The target is a FeoA-like domain from a Helicobacter protein, part of a family associated with ferrous iron transport.

Target sequence: MTINSLKDGEYGVIARIDANEKMRERLFSFGLVKSSHIKRVKSSLGGSTILVEIDRSCVALRAEEAESIIIQKG

Starting nanobody: EVQLLESGGGLVQAGDSLRLSCAASGRTSSIGTTGWFRQAPGKEREFVAAILLRLGLSYYADSVKGRFTISRDNAKNTVYLQMNSLKPEDTAIYYCAADEGDPYIMSFRASEYDYWGQGTQVTVSS

Folding the sequences together gives this model.
């Protein structure tokens, strides 16, 4: 499942990132790596952007970035 | 260079509301995130709320969620913190902070913020 399968307030653990090298590197720079705990906070109006909490930060992800992040629901 | 000026603090009773303002001047287009931190006497500065200015997306510490609302007025380069249902535990100096970092990343750590105001005192009596 992906972050798009979570409801606001739900969390998961990143299992893998199914993206090309450029997108994977961008996500890694935000701290989005395998085994990271990630929480869905909310989405923008229109749903194009999803705010997620990771470690001591929040990151606003584009919908295609969120689709690339495979999680196990916690 | 960015300068931040907080205002709106004061002395109120439990259950009252206050609205804090953070006016930014200088190179305000470089700011990605504006946040509020607070520090009670003898305690470390703690995260309260922040907003990604470009996206308008906000996040709140659990202790204030549902009572505080952060908002922005980009035309005035000002961020507001509406504080409702105030409790004595909310007593602190409130600091506005700005981060010139990535406009898609919001940090909860005070050390990640580049610019700080001088603070405004909020005191809530029981």
């Amino acid at each position: 499942m992906t972050i798009n399968s979570l409801k606001d307030g739900e969390y998961g653990v990143i299992a893998r990132i199914d993206a090309n090298e450029k997108m994977r590197e961008r996500l890694f720079s935000f701290g989005l790596v395998k085994s990271s705990h990630i929480k869905r906070v909310k989405s923008s109006l229109g749903g194009s952007t999803i705010l997620v909490e990771i470690d001591r930060s929040c990151v606003a992800l584009r919908a295609e970035e969120a689709e690339s992040i495979i999680i196990q629901k916690g | 260079e960015v300068q931040l000026l907080e205002s709106g603090g004061g002395l109120v009773q439990a259950g009252d509301s206050l609205r804090l303002s953070c006016a930014a001047s200088g190179r305000t287009s470089s700011i990605g995130t504006t946040g509020w931190f607070r520090q009670a006497p003898g305690k470390e500065r703690e995260f309260v709320a922040a907003i990604l200015l470009r996206l308008g997306l906000s996040y709140y510490a659990d202790s204030v969620k549902g009572r505080f609302t952060i908002s922005r007025d980009n035309a005035k380069n000002t961020v507001y913190l509406q504080m409702n249902s105030l409790k004595p535990e909310d007593t602190a100096i409130y600091y506005c902070a700005a981060d010139e970092g990535d406009p898609y990343i919001m940090s909860f750590r005070a050390s990640e913020y580049d610019y700080w105001g001088q603070g405004t005192q909020v005191t809530v009596s029981s």

The site centers on the target's strand from S57 to L61, flanked by helix residues R26, F30 and E65, loop residues such as L45, T49, D55 and R56, and neighboring strand residues L51 and E53. Numbering is sequential along each chain, and substitutions are always in the nanobody. All structures and binding effects here are predicted, not measured.

## Round 1: positions 57 and 58

The substitutions in CDR2 are L to R at position 57 and S to N at position 58. The leucine packs against target K42, S44 and L51, and the serine hydrogen-bonds to K42. The predicted effect is strongly negative. No reliable pose emerges, perhaps because arginine brings positive charge near that lysine.

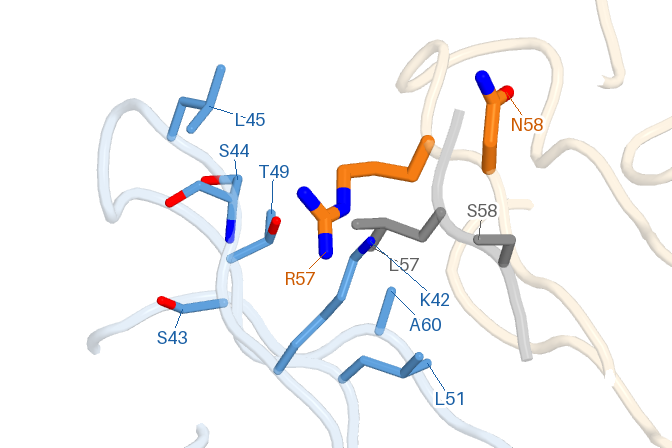
L to R at position 57 and S to N at position 58 near target K42 and L51, with old side chains gray, new ones orange and target residues blue. Dashes in these pictures mark polar contacts in a single prediction; some don't hold up in repeat predictions, and the text doesn't count them.

## Round 2: positions 104 and 105

CDR3 gets Y to N at position 104 and I to T at position 105. The tyrosine packs on target A60 and pairs with its backbone, while the isoleucine touches target F30. The modelled interaction is essentially unchanged. Asparagine keeps the backbone bond and threonine touches target F30 and V59, so the aromatic ring seems dispensable.

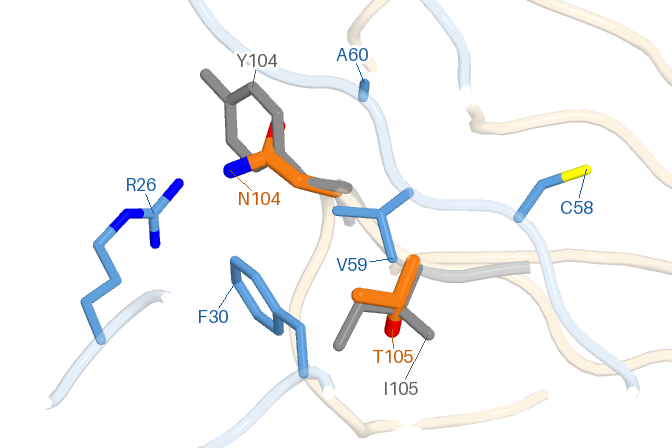
Y to N at position 104 and I to T at position 105, with target F30, V59 and A60.

## Round 3: positions 104, 105 and 108

This round combines Y to G at position 104, I to T at position 105 and F to L at position 108. The old residues touch target A60, F30 and the E53/R56/S57/C58 patch, respectively. The combination is computed to be unfavorable. Backbone pairing survives, but glycine loses the A60 packing and leucine reaches only R56; either could contribute.

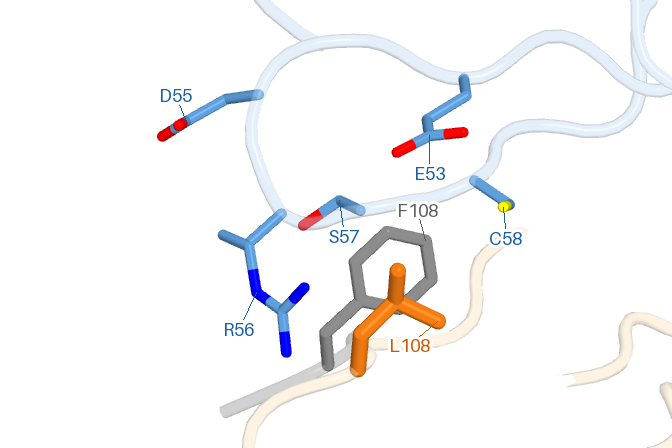
F to L at position 108, with target E53, R56 and C58.

## Round 4: positions 58 and 108

Next come S to I at position 58, replacing the hydrogen-bond partner of target K42, and F to N at position 108, replacing the ring beside target R56. The modelled interaction gets much weaker. Without a trustworthy pose, the cause stays unclear.

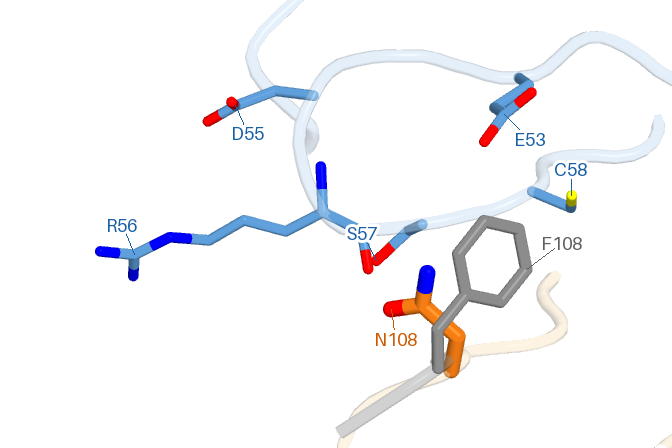
F to N at position 108, near target E53 through C58.

## Round 5: positions 105 and 108

Here I to V at position 105 shortens the side chain on target F30, and F to G at position 108 removes the ring beside target R56. The predicted effect is positive, and this becomes the parent sequence.

Valine touches target F30 and V59, and glycine keeps the backbone bond to R56. Binder D102 gains a salt bridge to target R26, while binder L57 and Y59 reach target L45 and S57, although binder S58 lets go of target K42. Less bulk may let the loops settle differently.

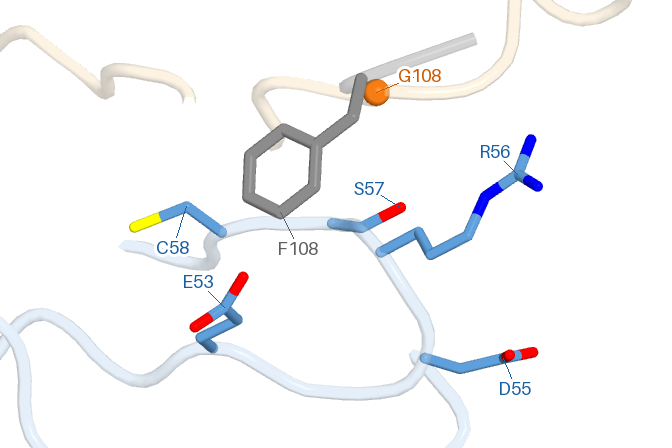
F to G at position 108, with target R56, S57 and C58.

## Round 6: positions 103 and 104

The substitutions are P to E at position 103, which has no steady contact, and Y to Q at position 104, which sits on target A60. The pair is computed to be favorable, and both enter the parent sequence.

Glutamine keeps the backbone pairing, packs on target F30, and hydrogen-bonds to target R26, E65 and the A60 backbone. An amide both donates and accepts, which plausibly suits these oppositely charged neighbors. Binder E103 makes no steady contact here, though it could affect loop shape.

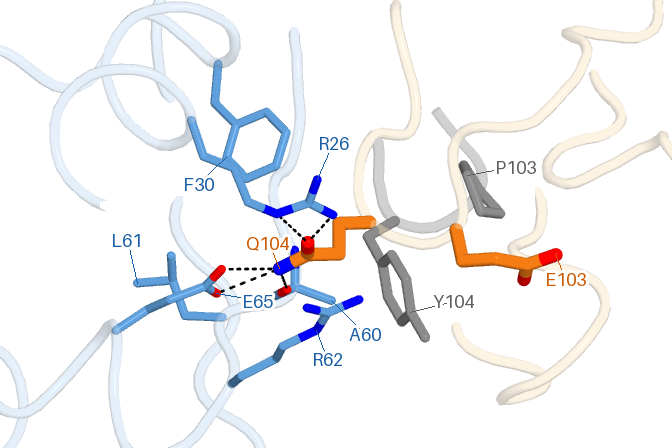
Y to Q at position 104 and P to E at position 103, with target R26, A60 and E65.

## Round 7: positions 57, 100 and 106

This round makes L to Y at position 57, E to V at position 100 and M to I at position 106. The leucine touches target L45, the glutamate has no steady partner, and the methionine packs on target C58. The modelled interaction gets weaker. Tyrosine adds packing and a hydrogen bond to target T49, but isoleucine keeps only the backbone bond to C58, a loss that may outweigh those gains.

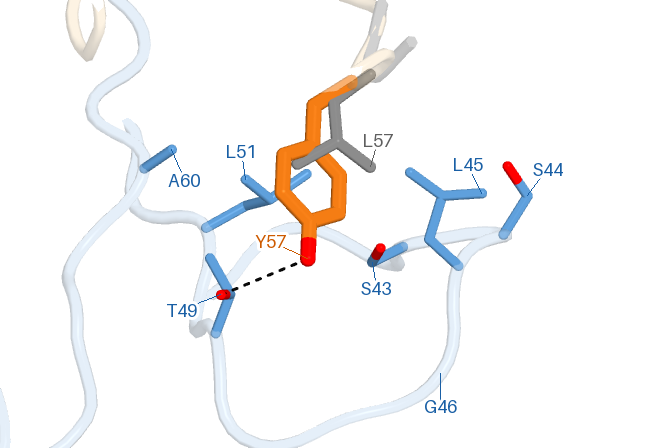
L to Y at position 57, with target L45, T49 and L51.

## Round 8: positions 52 and 59

CDR2 gets L to I at position 52 and Y to L at position 59. The leucine grazes target A60; the tyrosine hydrogen-bonds to target E53 and covers R56, S57 and C58. This is computed to be highly unfavorable. No dependable pose results, plausibly because leucine supplies neither a hydroxyl nor a broad ring.

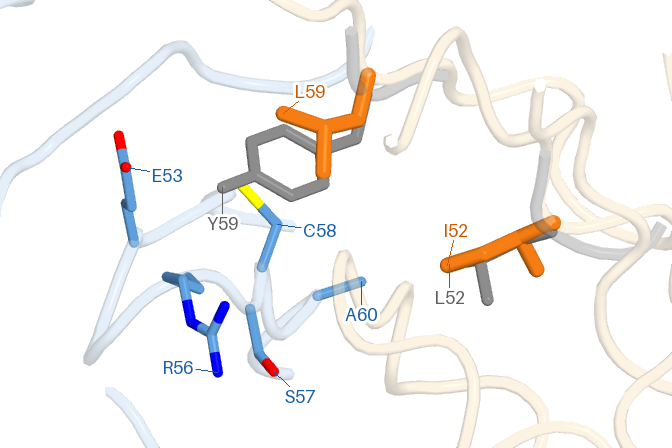
Y to L at position 59 and L to I at position 52, with target E53, C58 and A60.

## Round 9: positions 52, 57 and 104

The substitutions are L to W at position 52, L to V at position 57 and Q to E at position 104. The leucines graze target A60 and pack on L45, respectively, while the glutamine links target R26 and E65. The predicted effect is sharply negative, and the pose is uncertain. Glutamate could repel E65, but tryptophan's bulk or valine's shorter reach might also matter.

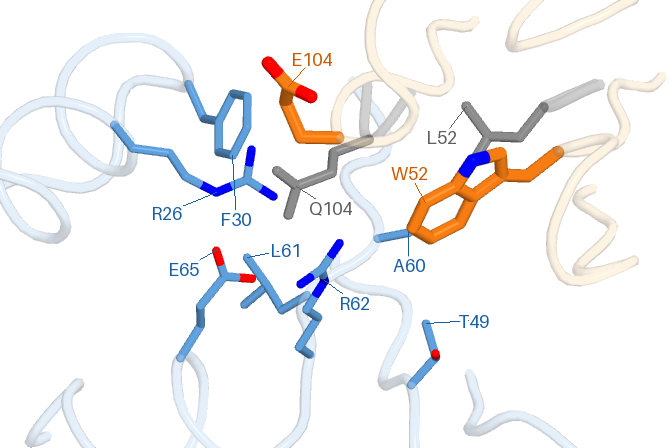
Q to E at position 104 and L to W at position 52, with target R26, A60 and E65.

## Round 10: positions 100 and 106

E to V at position 100 and M to I at position 106 return alone, replacing a residue with no steady contact and the one on target C58. Again the modelled interaction gets weaker, so round 7's setback does not require the tyrosine. The C58 packing disappears once more, suggesting that branched isoleucine cannot match methionine's reach, though an indirect effect of position 100 remains possible.

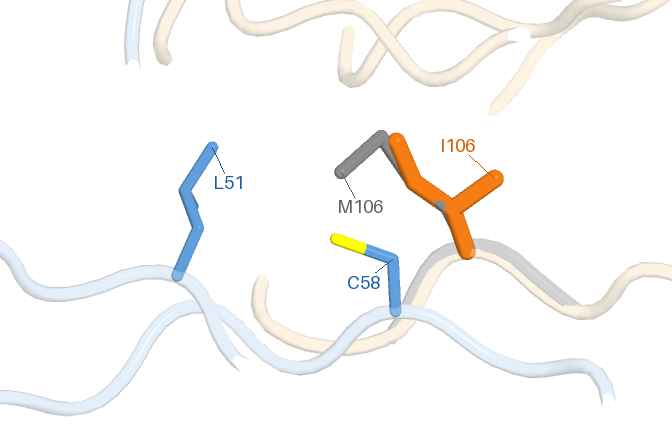
M to I at position 106, with target L51 and C58.

## Round 11: positions 102 and 104

Here we have D to E at position 102, which only brushes target F30 in this model, and Q to G at position 104, the link to target R26 and E65. The pair is computed to be very unfavorable. Glutamate merely skims target S29 and F30, and glycine retains only backbone pairing with A60. Losing the amide's network is the likely cost.

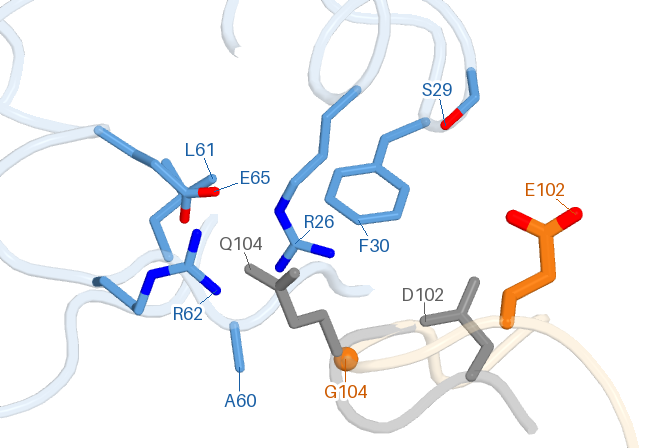
Q to G at position 104 and D to E at position 102, with target R26, F30 and E65.

## Round 12: positions 57 and 107

L to Q at position 57 replaces the contact with target L45, and S to T at position 107 alters a residue skimming target R56 and S57. The predicted effect is strongly negative, with no convincing pose. Glutamine may be too polar for that patch, or threonine may crowd the strand.

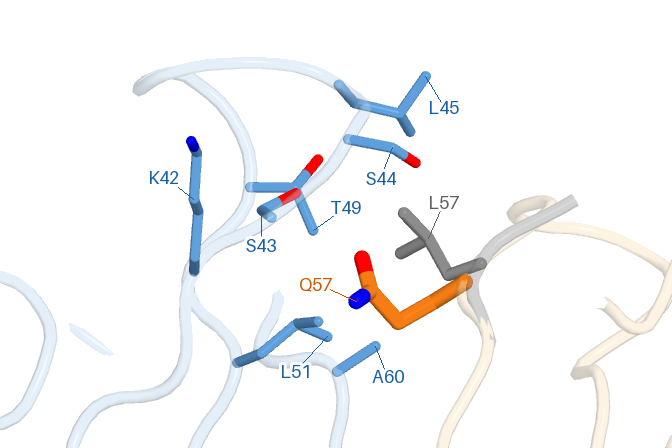
L to Q at position 57, overlaid on the parent's pose near target L45 and L51.

## Round 13: positions 32, 57 and 58

This round combines G to K at position 32 in CDR1, L to Y at position 57 and S to A at position 58. Only the leucine has a steady contact, with target L45. The modelled interaction gets stronger, and all three join the parent sequence.

Tyrosine packs on target S43, L45, T49 and L51 and hydrogen-bonds to T49, while alanine brushes L51 and lysine finds no steady partner. A ring with a polar tip seems suited to this mixed surface, now with binder M106 intact, but its contribution is not isolated.

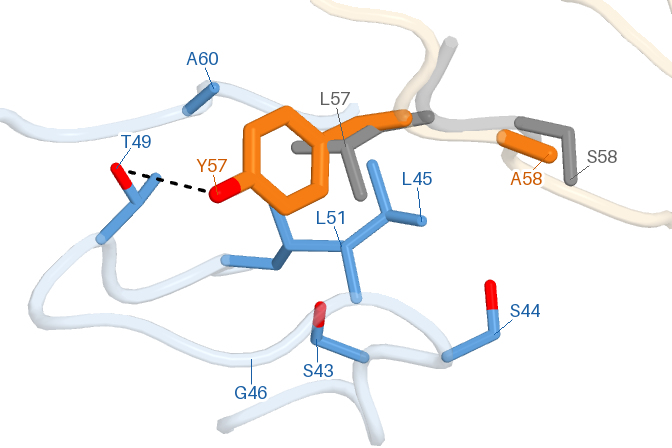
L to Y at position 57 and S to A at position 58, with target L45, T49 and L51.

## Round 14: positions 102 and 107

Next are D to E at position 102 and S to L at position 107. The aspartate now salt-bridges target R26 and packs on F30; the serine lightly touches target R56 and S57. The predicted effect is heavily negative. No reliable pose forms, and since charge is preserved, extra length or bulk may be responsible.

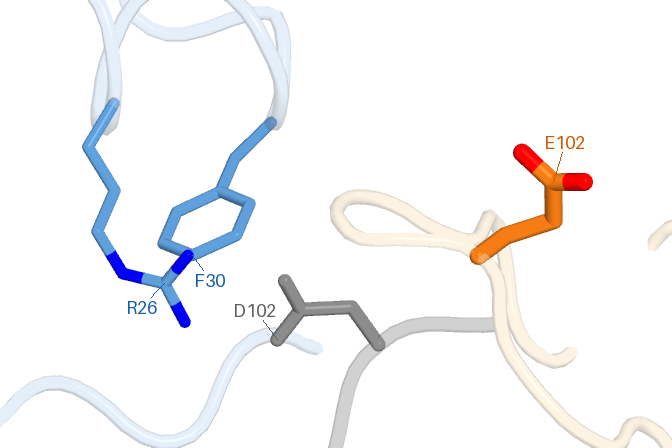
D to E at position 102, overlaid on the parent's pose beside target R26 and F30.

## Round 15: positions 102 and 104

D to W at position 102 and Q to F at position 104 put aromatics in place of the polar partners of target R26. The modelled interaction gets far weaker. Both rings pack on target F30, but the salt bridge and side-chain hydrogen bonds vanish. Packing apparently cannot replace them.

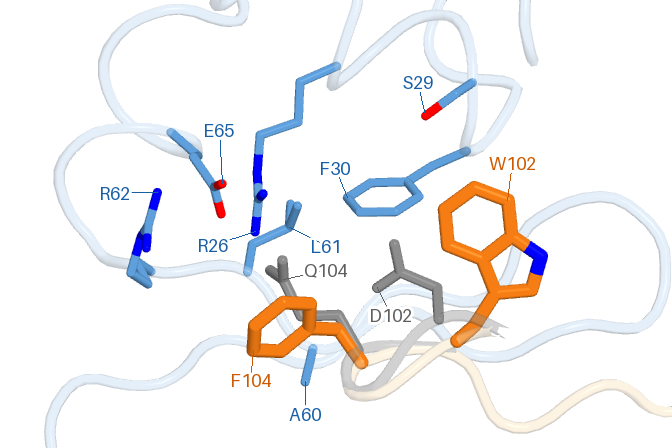
Q to F at position 104 and D to W at position 102, with target R26, F30 and E65.

## Round 16: positions 55 and 105

The substitutions are L to T at position 55, which grazes target L45, and V to I at position 105, which packs on target F30. They are computed to be unfavorable. Threonine still grazes L45, while isoleucine leaves F30 for target S57 and V59. Isoleucine reached F30 in the starting design, so its fit probably depends on the surrounding loop.

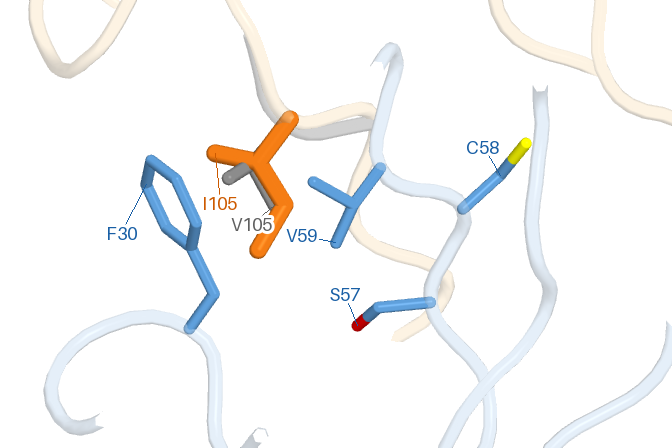
V to I at position 105, with target F30, S57 and V59.

## Round 17: positions 56, 57 and 108

This round makes G to D at position 56, Y to F at position 57 and G to R at position 108. The old residues respectively skim target L45, hydrogen-bond to T49 and pair with the R56 backbone. The predicted effect is very negative. Arginine gains a salt bridge to target E53, but aspartate makes no steady contact and phenylalanine loses the T49 hydrogen bond. Binder Y59 also leaves target R56 and S57, possibly crowded out by the arginine.

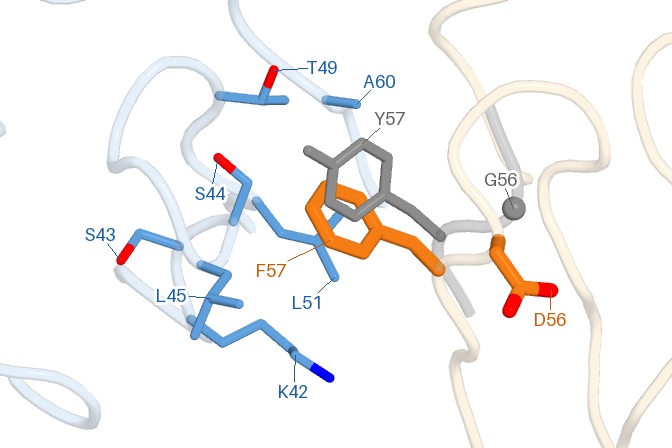
Y to F at position 57 and G to D at position 56, with target L45, T49 and L51.

## Round 18: positions 108 and 109

CDR3 gets G to D at position 108 and R to W at position 109. The glycine pairs with target R56, and the arginine salt-bridges and hydrogen-bonds to target D55. The modelled interaction gets weaker. Aspartate gains a salt bridge to R56, but tryptophan abandons D55, and binder Y59 again loses target R56 and S57. A side chain at 108 may compete for that space.

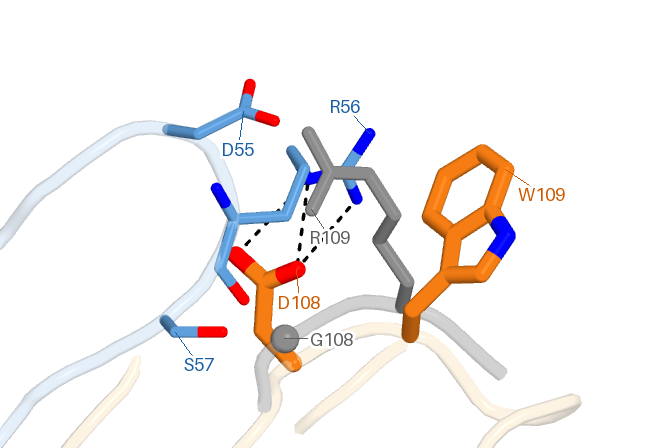
R to W at position 109 and G to D at position 108, with target D55 and R56.

## Round 19: positions 56 and 59

The substitutions are G to Y at position 56, which brushes target L45, and Y to R at position 59, which hydrogen-bonds to target E53. The result is computed to be strongly unfavorable. The new tyrosine finds no steady partner, and arginine contacts target S57, C58 and the R56 backbone but misses E53. Opposite charge alone seems insufficient without suitable geometry.

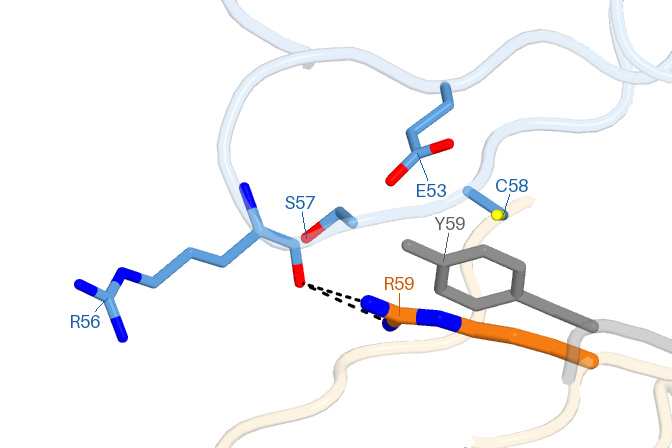
Y to R at position 59, with target E53, R56, S57 and C58.

## What the predictions favor

The best design comes from round 13 and carries the substitutions from rounds 5, 6 and 13. Its predicted binding is far better than the start's, with a confidently modelled interface.

Final sequence: EVQLLESGGGLVQAGDSLRLSCAASGRTSSIKTTGWFRQAPGKEREFVAAILLRLGYAYYADSVKGRFTISRDNAKNTVYLQMNSLKPEDTAIYYCAADEGDEQVMSGRASEYDYWGQGTQVTVSS

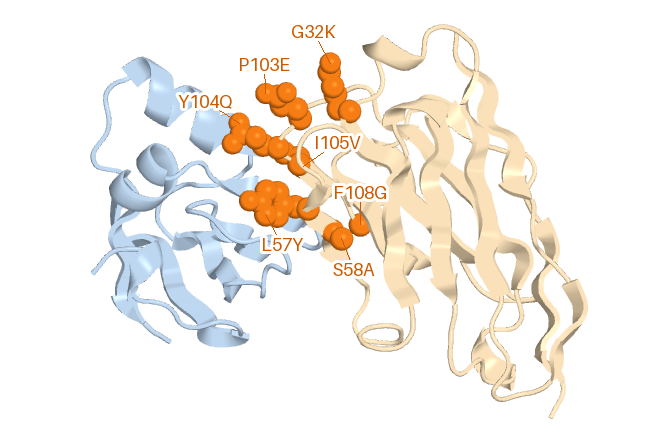
The final complex, with the target pale blue, the binder pale orange and side chains that differ from the start as orange spheres.

The predictions favor a CDR3 whose positions 104, 106 and 108 pair with the backbone of target A60, C58 and R56. Around that, they favor an amide at 104 between target R26 and E65, a compact hydrophobe at 105 on F30, methionine at 106 on C58, and glycine at 108. Binder D102, E103 and R109 form salt bridges with target R26, R62 and D55 in the final model. In CDR2, tyrosines at 57 and 59 combine packing with hydrogen bonds to target T49 and E53.

Avoid trading these polar contacts for plain hydrophobic bulk, branching at 106, or enlarging positions 56, 107 and 108, even when a new salt bridge appears. Because substitutions always came in groups, these position-by-position preferences remain inferences.